The target is ribosomal protein L35AE/L33A from Mucilaginibacter sp. E4BP6, or possibly one domain of it: MTVSLIISIPDKMLVYYTVNCFGNKRETKIYLPTAIISYEYRQVRKYIKGMRLKIYGRNGDSVTLREDMDGYRQGELDQIVAFIAELKP

The starting nanobody, numbered sequentially along its chain, is: QVQLVESGGGLVQAGGSLRLSCAASRSLFSNLIVGWYRQAPGKQRELVADITSGGTTNYADSVKGRFTIARDNAKNTAYLQMNSLKPEDTAVYYCNAALSYRVRLDLWGQGTQVTVSS

This is the structural model for those sequences.
């Protein structure tokens, strides 16, 4: 499975692409100015722990970006959070 | 809004120099990877140079030793110094930014034309 994350500045959208092993593409779009953000440290198990960024769209779609399971560094997540905050009213 | 504005393009004779500027409208610039890309007629857009937030630079083989990328975070601006220009450097040059190599921004400038006459 291939994952691609793009933040569209003109549209103020986070676009999350996945391509499964059959070549099927999935696209999740979240309008960032009205998104609900949860950004916190979680320890699920002794060795499964780290920052978790959850972004919820008003339409019910969501994206979860995890330091421990998805390979995002905390610095990357911090930057995404800060960038989203600048897009809010 | 975050915007990127390129400037510094123009017509120059082979062997000459130009300095391109990419100015950003927001203070988040210091956290971004900034890159210069170019597209000649009939060709795909190609990376010319990029510079990380920490100052690490990367260059296309075709421009190494001739081009230098730099950034001034206080001015939210990146620069591409282009020396020893060749006709093959003729292209529209675009600035782009990213949060990381994996987290891209769909954030491009309008482009600036560089024309190198023989």
């Amino acid at each position: 499975m291939t994952v691609s994350l793009i933040i569209s500045i003109p549209d103020k959208m986070l676009v999350y692409y996945t391509v499964n092993c059959f070549g099927n593409k999935r696209e999740t779009k979240i309008y960032l100015p009205t998104a609900i953000i949860s950004y916190e440290y979680r320890q699920v198990r002794k060795y499964i722990k780290g920052m978790r960024l959850k972004i919820y769209g008003r339409n019910g779609d969501s994206v979860t970006l995890r330091e421990d399971m998805d390979g995002y560094r905390q610095g990357e997540l911090d930057q995404i959070v800060a960038f989203i905050a600048e897009l809010k009213p | 809004q975050v915007q990127l504005v390129e400037s510094g393009g123009g017509l120059v004779q082979a062997g000459g120099s130009l300095r391109l500027s990419c100015a950003a409208s927001r203070s988040l610039f210091s956290n971004l990877i900034v890159g210069w890309y170019r597209q000649a007629p009939g060709k795909q857009r190609e990376l010319v140079a990029d510079i990380t937030s920490g100052g690490t630079t990367n260059y296309a083989d075709s421009v190494k030793g001739r081009f230098t990328i730099a950034r001034d975070n206080a001015k939210n601006t990146a620069y591409l110094q282009m020396n020893s220009l060749k006709p093959e450097d003729t292209a529209v040059y675009y600035c782009n930014a990213a949060l990381s190599y994996r987290v891209r921004l769909d954030l491009w400038g309008q482009g600036t034309q560089v024309t190198v006459s023989s």

All structures and effects on binding described here are computed, not measured.

Incorporating R104V/D106I is predicted to reduce affinity. In the parent sequence, both CDR3 residues hydrogen-bond through their backbones to a target strand, R104 with L5 and I7, and D106 with I7. Valine and isoleucine usually suit strands, yet this mutant cannot be placed reliably, so the cause is unclear.

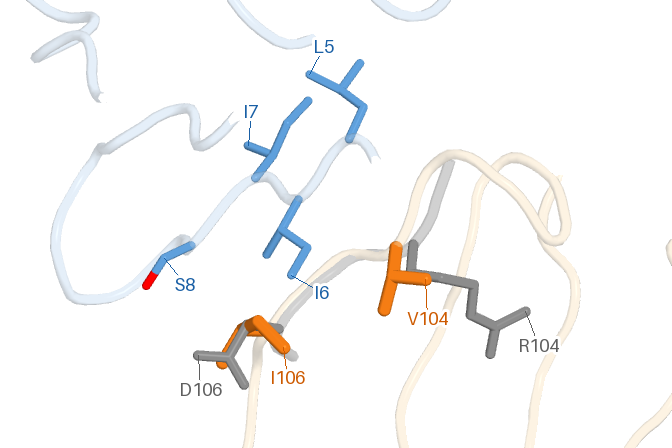
R104V/D106I is shown beside target L5, I6, I7 and S8, with old side chains gray, new ones orange and target residues blue. Each close-up shows one of several predicted models, with close polar atoms joined by dashes; a bond that most other predictions lack is treated as absent in the text.

Where L28F/L107I is made, the binder's predicted affinity slips. L28 in CDR1 rests against the target's helical F83 and E86, while L107 in CDR3 meets target I9. Both swaps remain hydrophobic, so shape may matter, although the mutant's position is too uncertain to tell.

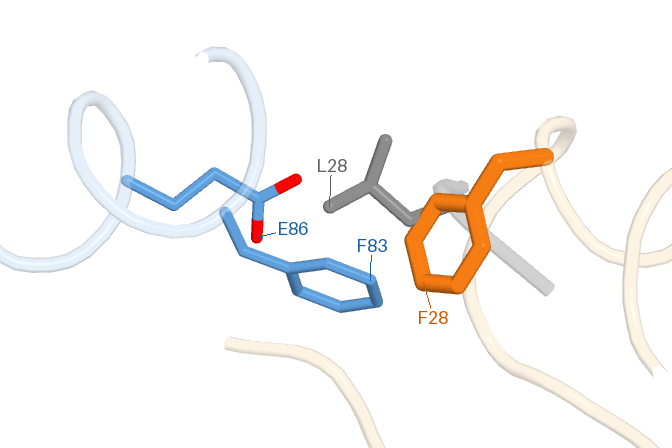
L28F is shown with target F83 and E86.

With R102Y/D106L, modelled binding suffers. The binder's R102 hydrogen-bonds to the backbone of target G71 and lies against Y72. Tyrosine lacks arginine's flexibility and charge, which may matter at this loop, but no dependable model of the complex separates the two swaps.

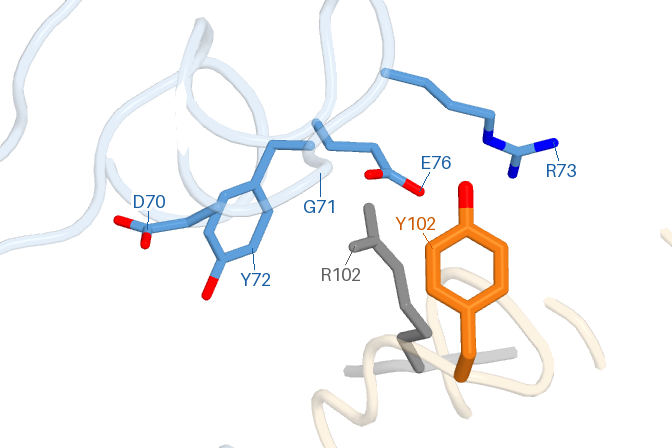
R102Y is shown with target D70 through R73 and E76.

Incorporating S100K/D106W is expected to reduce affinity sharply. S100 in CDR3 hydrogen-bonds to target E76, and D106 touches target S8. Lysine could in principle pair with the glutamate, but the mutant finds no convincing placement, and either enlarged side chain could be responsible.

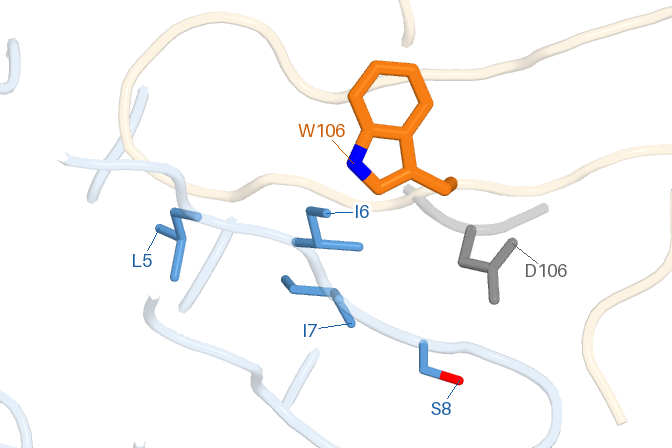
D106W, laid onto the earlier design's pose, is shown with target L5 through S8.

Where R102T/R104I is made, computed affinity falls. Two CDR3 arginines disappear, one reaching the target's G71 loop and one lying along its strand. Short, branched replacements may fit these sites poorly, though their own contacts are unresolved.

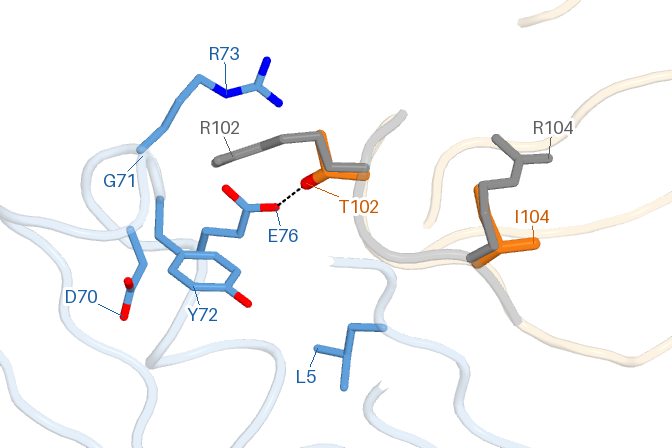
R102T/R104I is shown with target L5, D70 through R73 and E76.

As for N31S/D106L, predicted binding suffers. N31 in CDR1 only grazes target Q79, so there is little direct contact to lose there. With the mutant's placement uncertain, the contacts do not explain the decline.

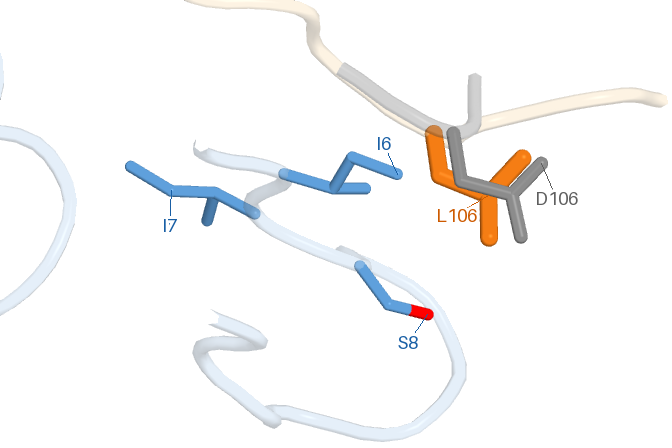
D106L is shown with target I6, I7 and S8.

Incorporating N31I/R104D should, by prediction, reduce affinity. Isoleucine cannot offer target Q79 a side-chain hydrogen bond, and aspartate, a poor strand former, might disturb the backbone pairing with target L5 and I7. Both ideas are conjecture, since no reliable binding arrangement emerges.

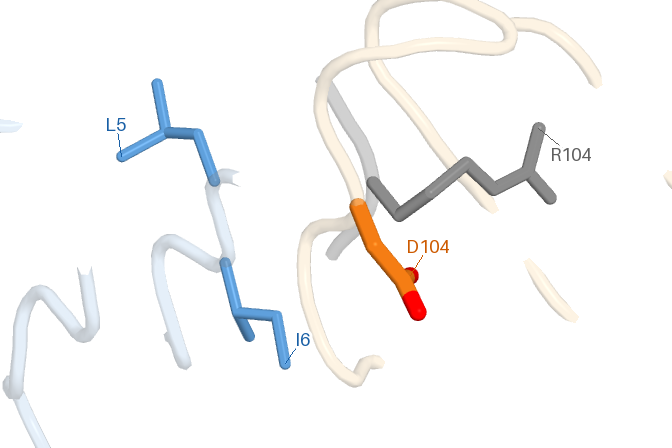
R104D is shown with target L5 and I6.

Where L99Y/D106W is made, modelled affinity drops. L99 in CDR3 makes a hydrophobic contact with I80 on the target helix. A larger, more polar tyrosine might crowd that spot, but the complex is poorly defined and the tryptophan may contribute.

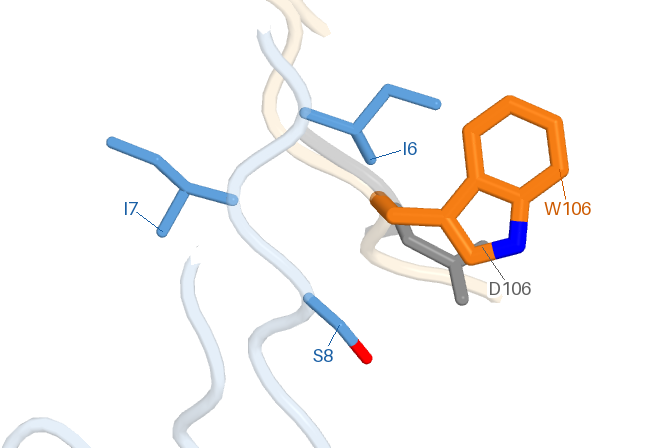
D106W is shown with target I6, I7 and S8.

With R26Y/S100D, binding is predicted to suffer. The swaps remove a salt bridge between CDR1's R26 and target E86, and put a negative charge where S100 bonded to target E76. Repulsion is plausible, although the mutant yields no trustworthy contacts.

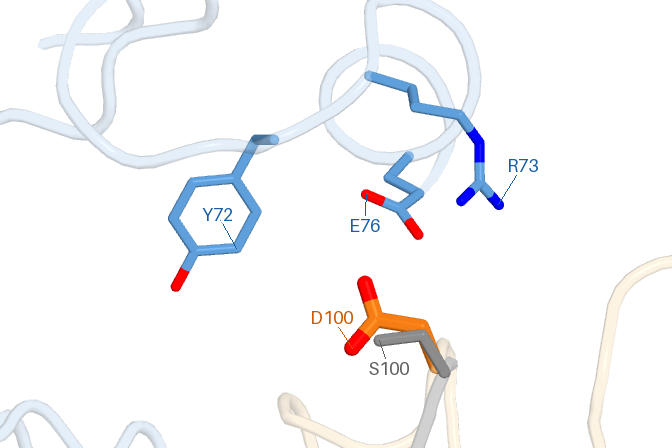
S100D is shown with target Y72, R73 and E76.

Incorporating L28P/R102G lowers the expected affinity. Proline shortens the side chain facing target F83 and constrains CDR1, while glycine removes the one reaching target G71 and Y72. Either could loosen the fit, and the mutant's placement is unresolved.

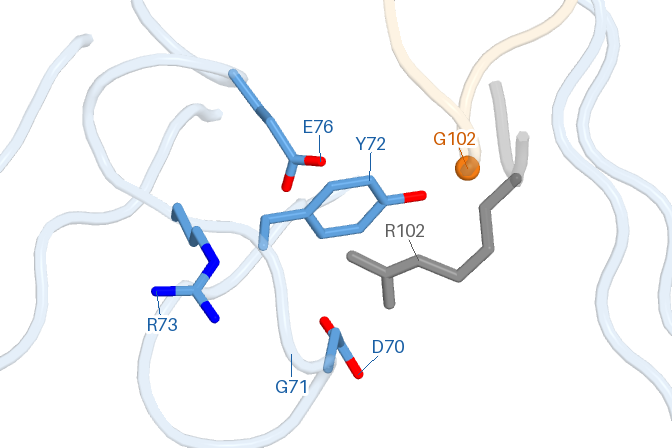
R102G is shown with target D70 through R73 and E76.

Where R26L/N31T is made, predicted affinity climbs, and this mutant becomes the parent sequence. L26 gives up the salt bridge to target E86 and settles against F83. T31 hydrogen-bonds to target Q79, including through the backbone, where asparagine hardly reached. Binder V2 loses contact with target F83, and binder L28 with E86. The new hydrophobic contact and polar anchoring apparently outweigh these losses, though neither swap can be credited alone.

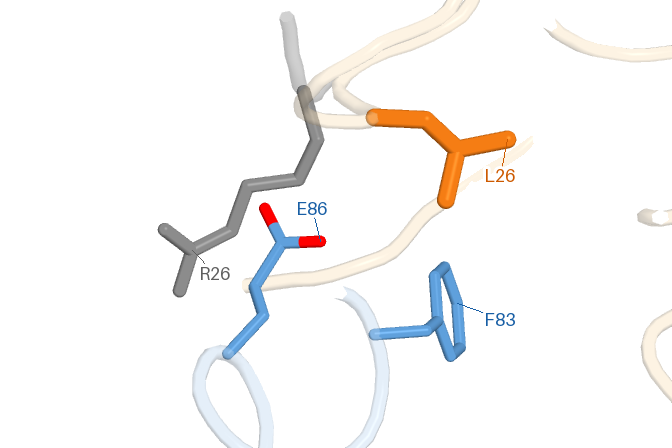
R26L is shown with target F83 and E86.

In the case of L26F/R102S, computed binding suffers. F26 still meets target F83, as leucine did. S102 hydrogen-bonds to target E76 but abandons G71 and Y72. The loss of those loop contacts is the likelier cause, consistent with the earlier swaps of R102.

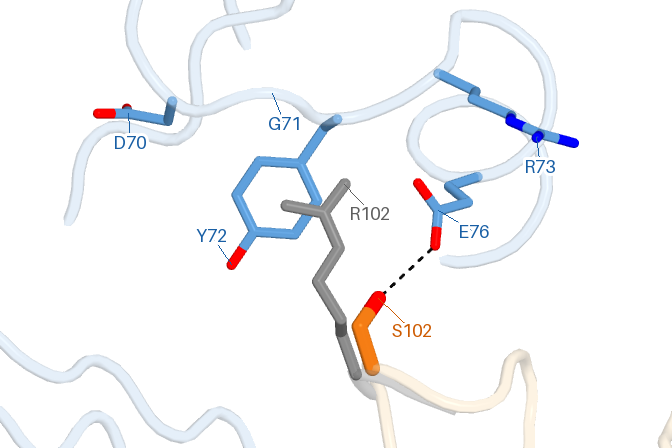
R102S is shown with target D70 through R73 and E76.

Incorporating L99V/R102P is predicted to reduce affinity greatly. In this parent sequence, L99 lies against target Q79, I80 and F83, with a backbone hydrogen bond to Q79. Valine may be too short to fill that space, and proline both removes the arginine and restricts CDR3. The mutant cannot be positioned with confidence.

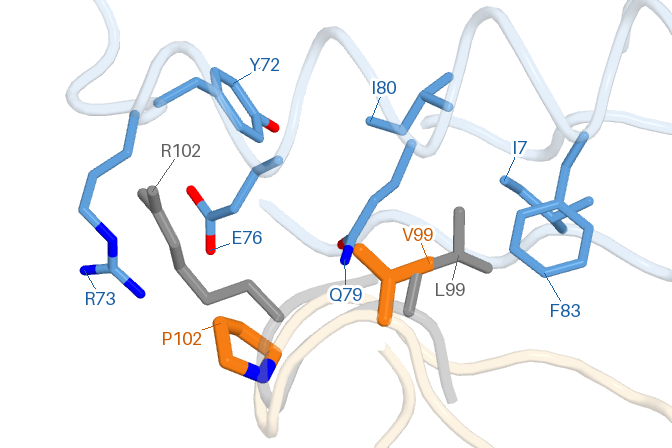
L99V/R102P is shown with target I7, Y72, R73, E76, Q79, I80 and F83.

Where S100L/D106Y is made, modelled affinity rises, and both swaps are carried forward. L100 trades serine's hydrogen bond for close contact with target E76 and I80, suggesting that this site welcomes a nonpolar side chain. Y106 still touches target S8 and extends the backbone pairing from I7 to I9. Binder L28 also regains target E86, and binder V103 reaches target I7.

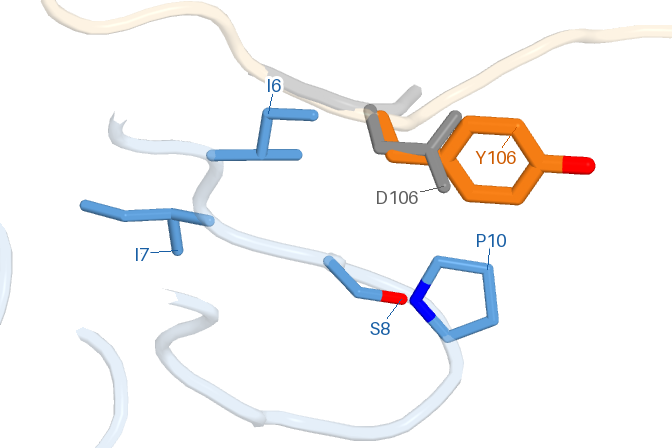
D106Y is shown with target I6, I7, S8 and P10.

With S27W/Y106L, predicted binding improves greatly, giving a new parent sequence. S27 in CDR1 hydrogen-bonded to target E86. Tryptophan instead nestles among target I9, F83, E86 and L87 and bonds to the backbone of F83. Binder L32 joins in at F83 and L99 makes a backbone bond to target Q79, while L28 leaves E86. Since L106 keeps tyrosine's contacts, the tryptophan probably drives the gain, though it is not tested alone. D106L appeared in weaker mutants earlier, so leucine's value may depend on its companions.

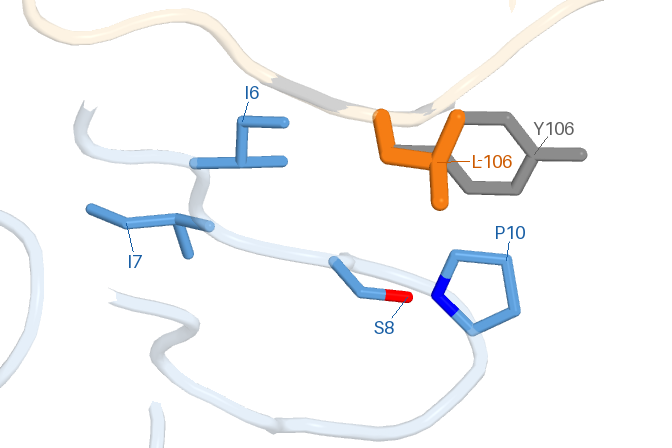
Y106L is shown with target I6, I7, S8 and P10.

Incorporating T31N/L106S is expected to reduce affinity steeply. N31 loses the backbone hydrogen bond to target Q79, and S106 pairs with target I7 but no longer I9. Binder W27 also lets go of target F83, and L99 loses its bond to Q79. The swaps appear to unsettle the wider interface, beyond their own sites.

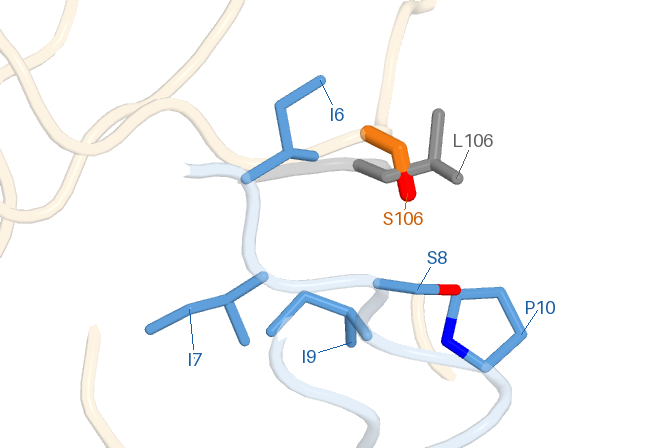
L106S is shown with target I6 through P10.

Where W27L/L106M is made, computed affinity falls sharply. L27 touches only target E86, and lacks the ring NH that lets tryptophan donate a hydrogen bond. M106 adds contact with target I6 but loses the pairing with I9. Binder L28, T31 and L32 lose contacts with target A82, Q79 and F83, respectively. Leucine seems too small to replace tryptophan, although methionine may share the blame.

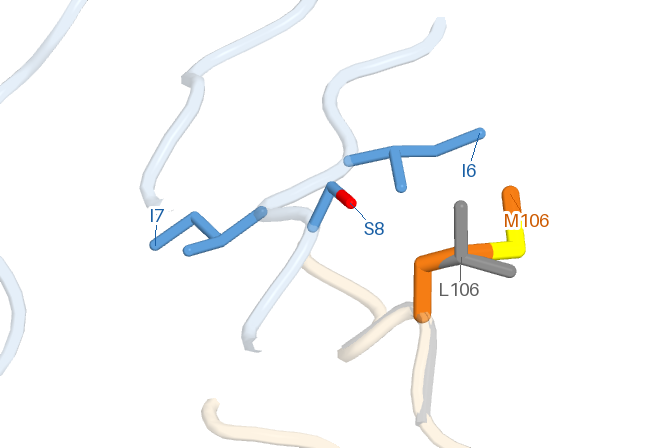
L106M is shown with target I6, I7 and S8.

The best design overall carries R26L/S27W/N31T/S100L/D106L. It is predicted to bind far better than the starting nanobody, with moderate confidence in its interface: QVQLVESGGGLVQAGGSLRLSCAASLWLFSTLIVGWYRQAPGKQRELVADITSGGTTNYADSVKGRFTIARDNAKNTAYLQMNSLKPEDTAVYYCNAALLYRVRLLLWGQGTQVTVSS

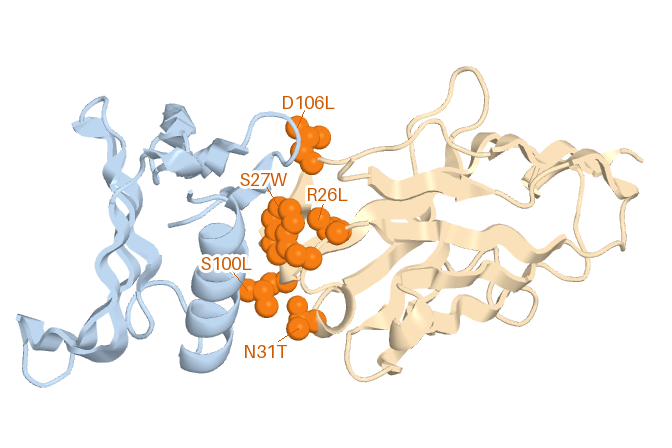
The whole final complex is shown with the target pale blue, the binder pale orange and side chains that differ from the start as orange spheres.

The predictions favor a binder that pairs with the target's strand while covering the hydrophobic face of its helix. Along the strand, binder R104 and L106 supply backbone hydrogen bonds spanning target L5 to I9, flanked by nonpolar V103, L105 and L107. Leucine or tyrosine at binder position 106 supports the extended pairing in the improved designs.

At the helix, the models favor tryptophan at binder position 27, between target I9, F83 and L87, and leucines at 28, 32, 99 and 100 to cover target I80, A82 and F83. Polar anchors come from binder T31 at target Q79 and binder R102 at the backbone of target D70 and G71. The salt bridge to target E86 appears dispensable.

Changes to avoid in the binder include replacing R102, R104, L28 or L99, shrinking W27, reverting T31, putting a charge at 100, and using serine or methionine at 106. Each accompanies weaker predicted binding, but always alongside a second swap, so these warnings are provisional.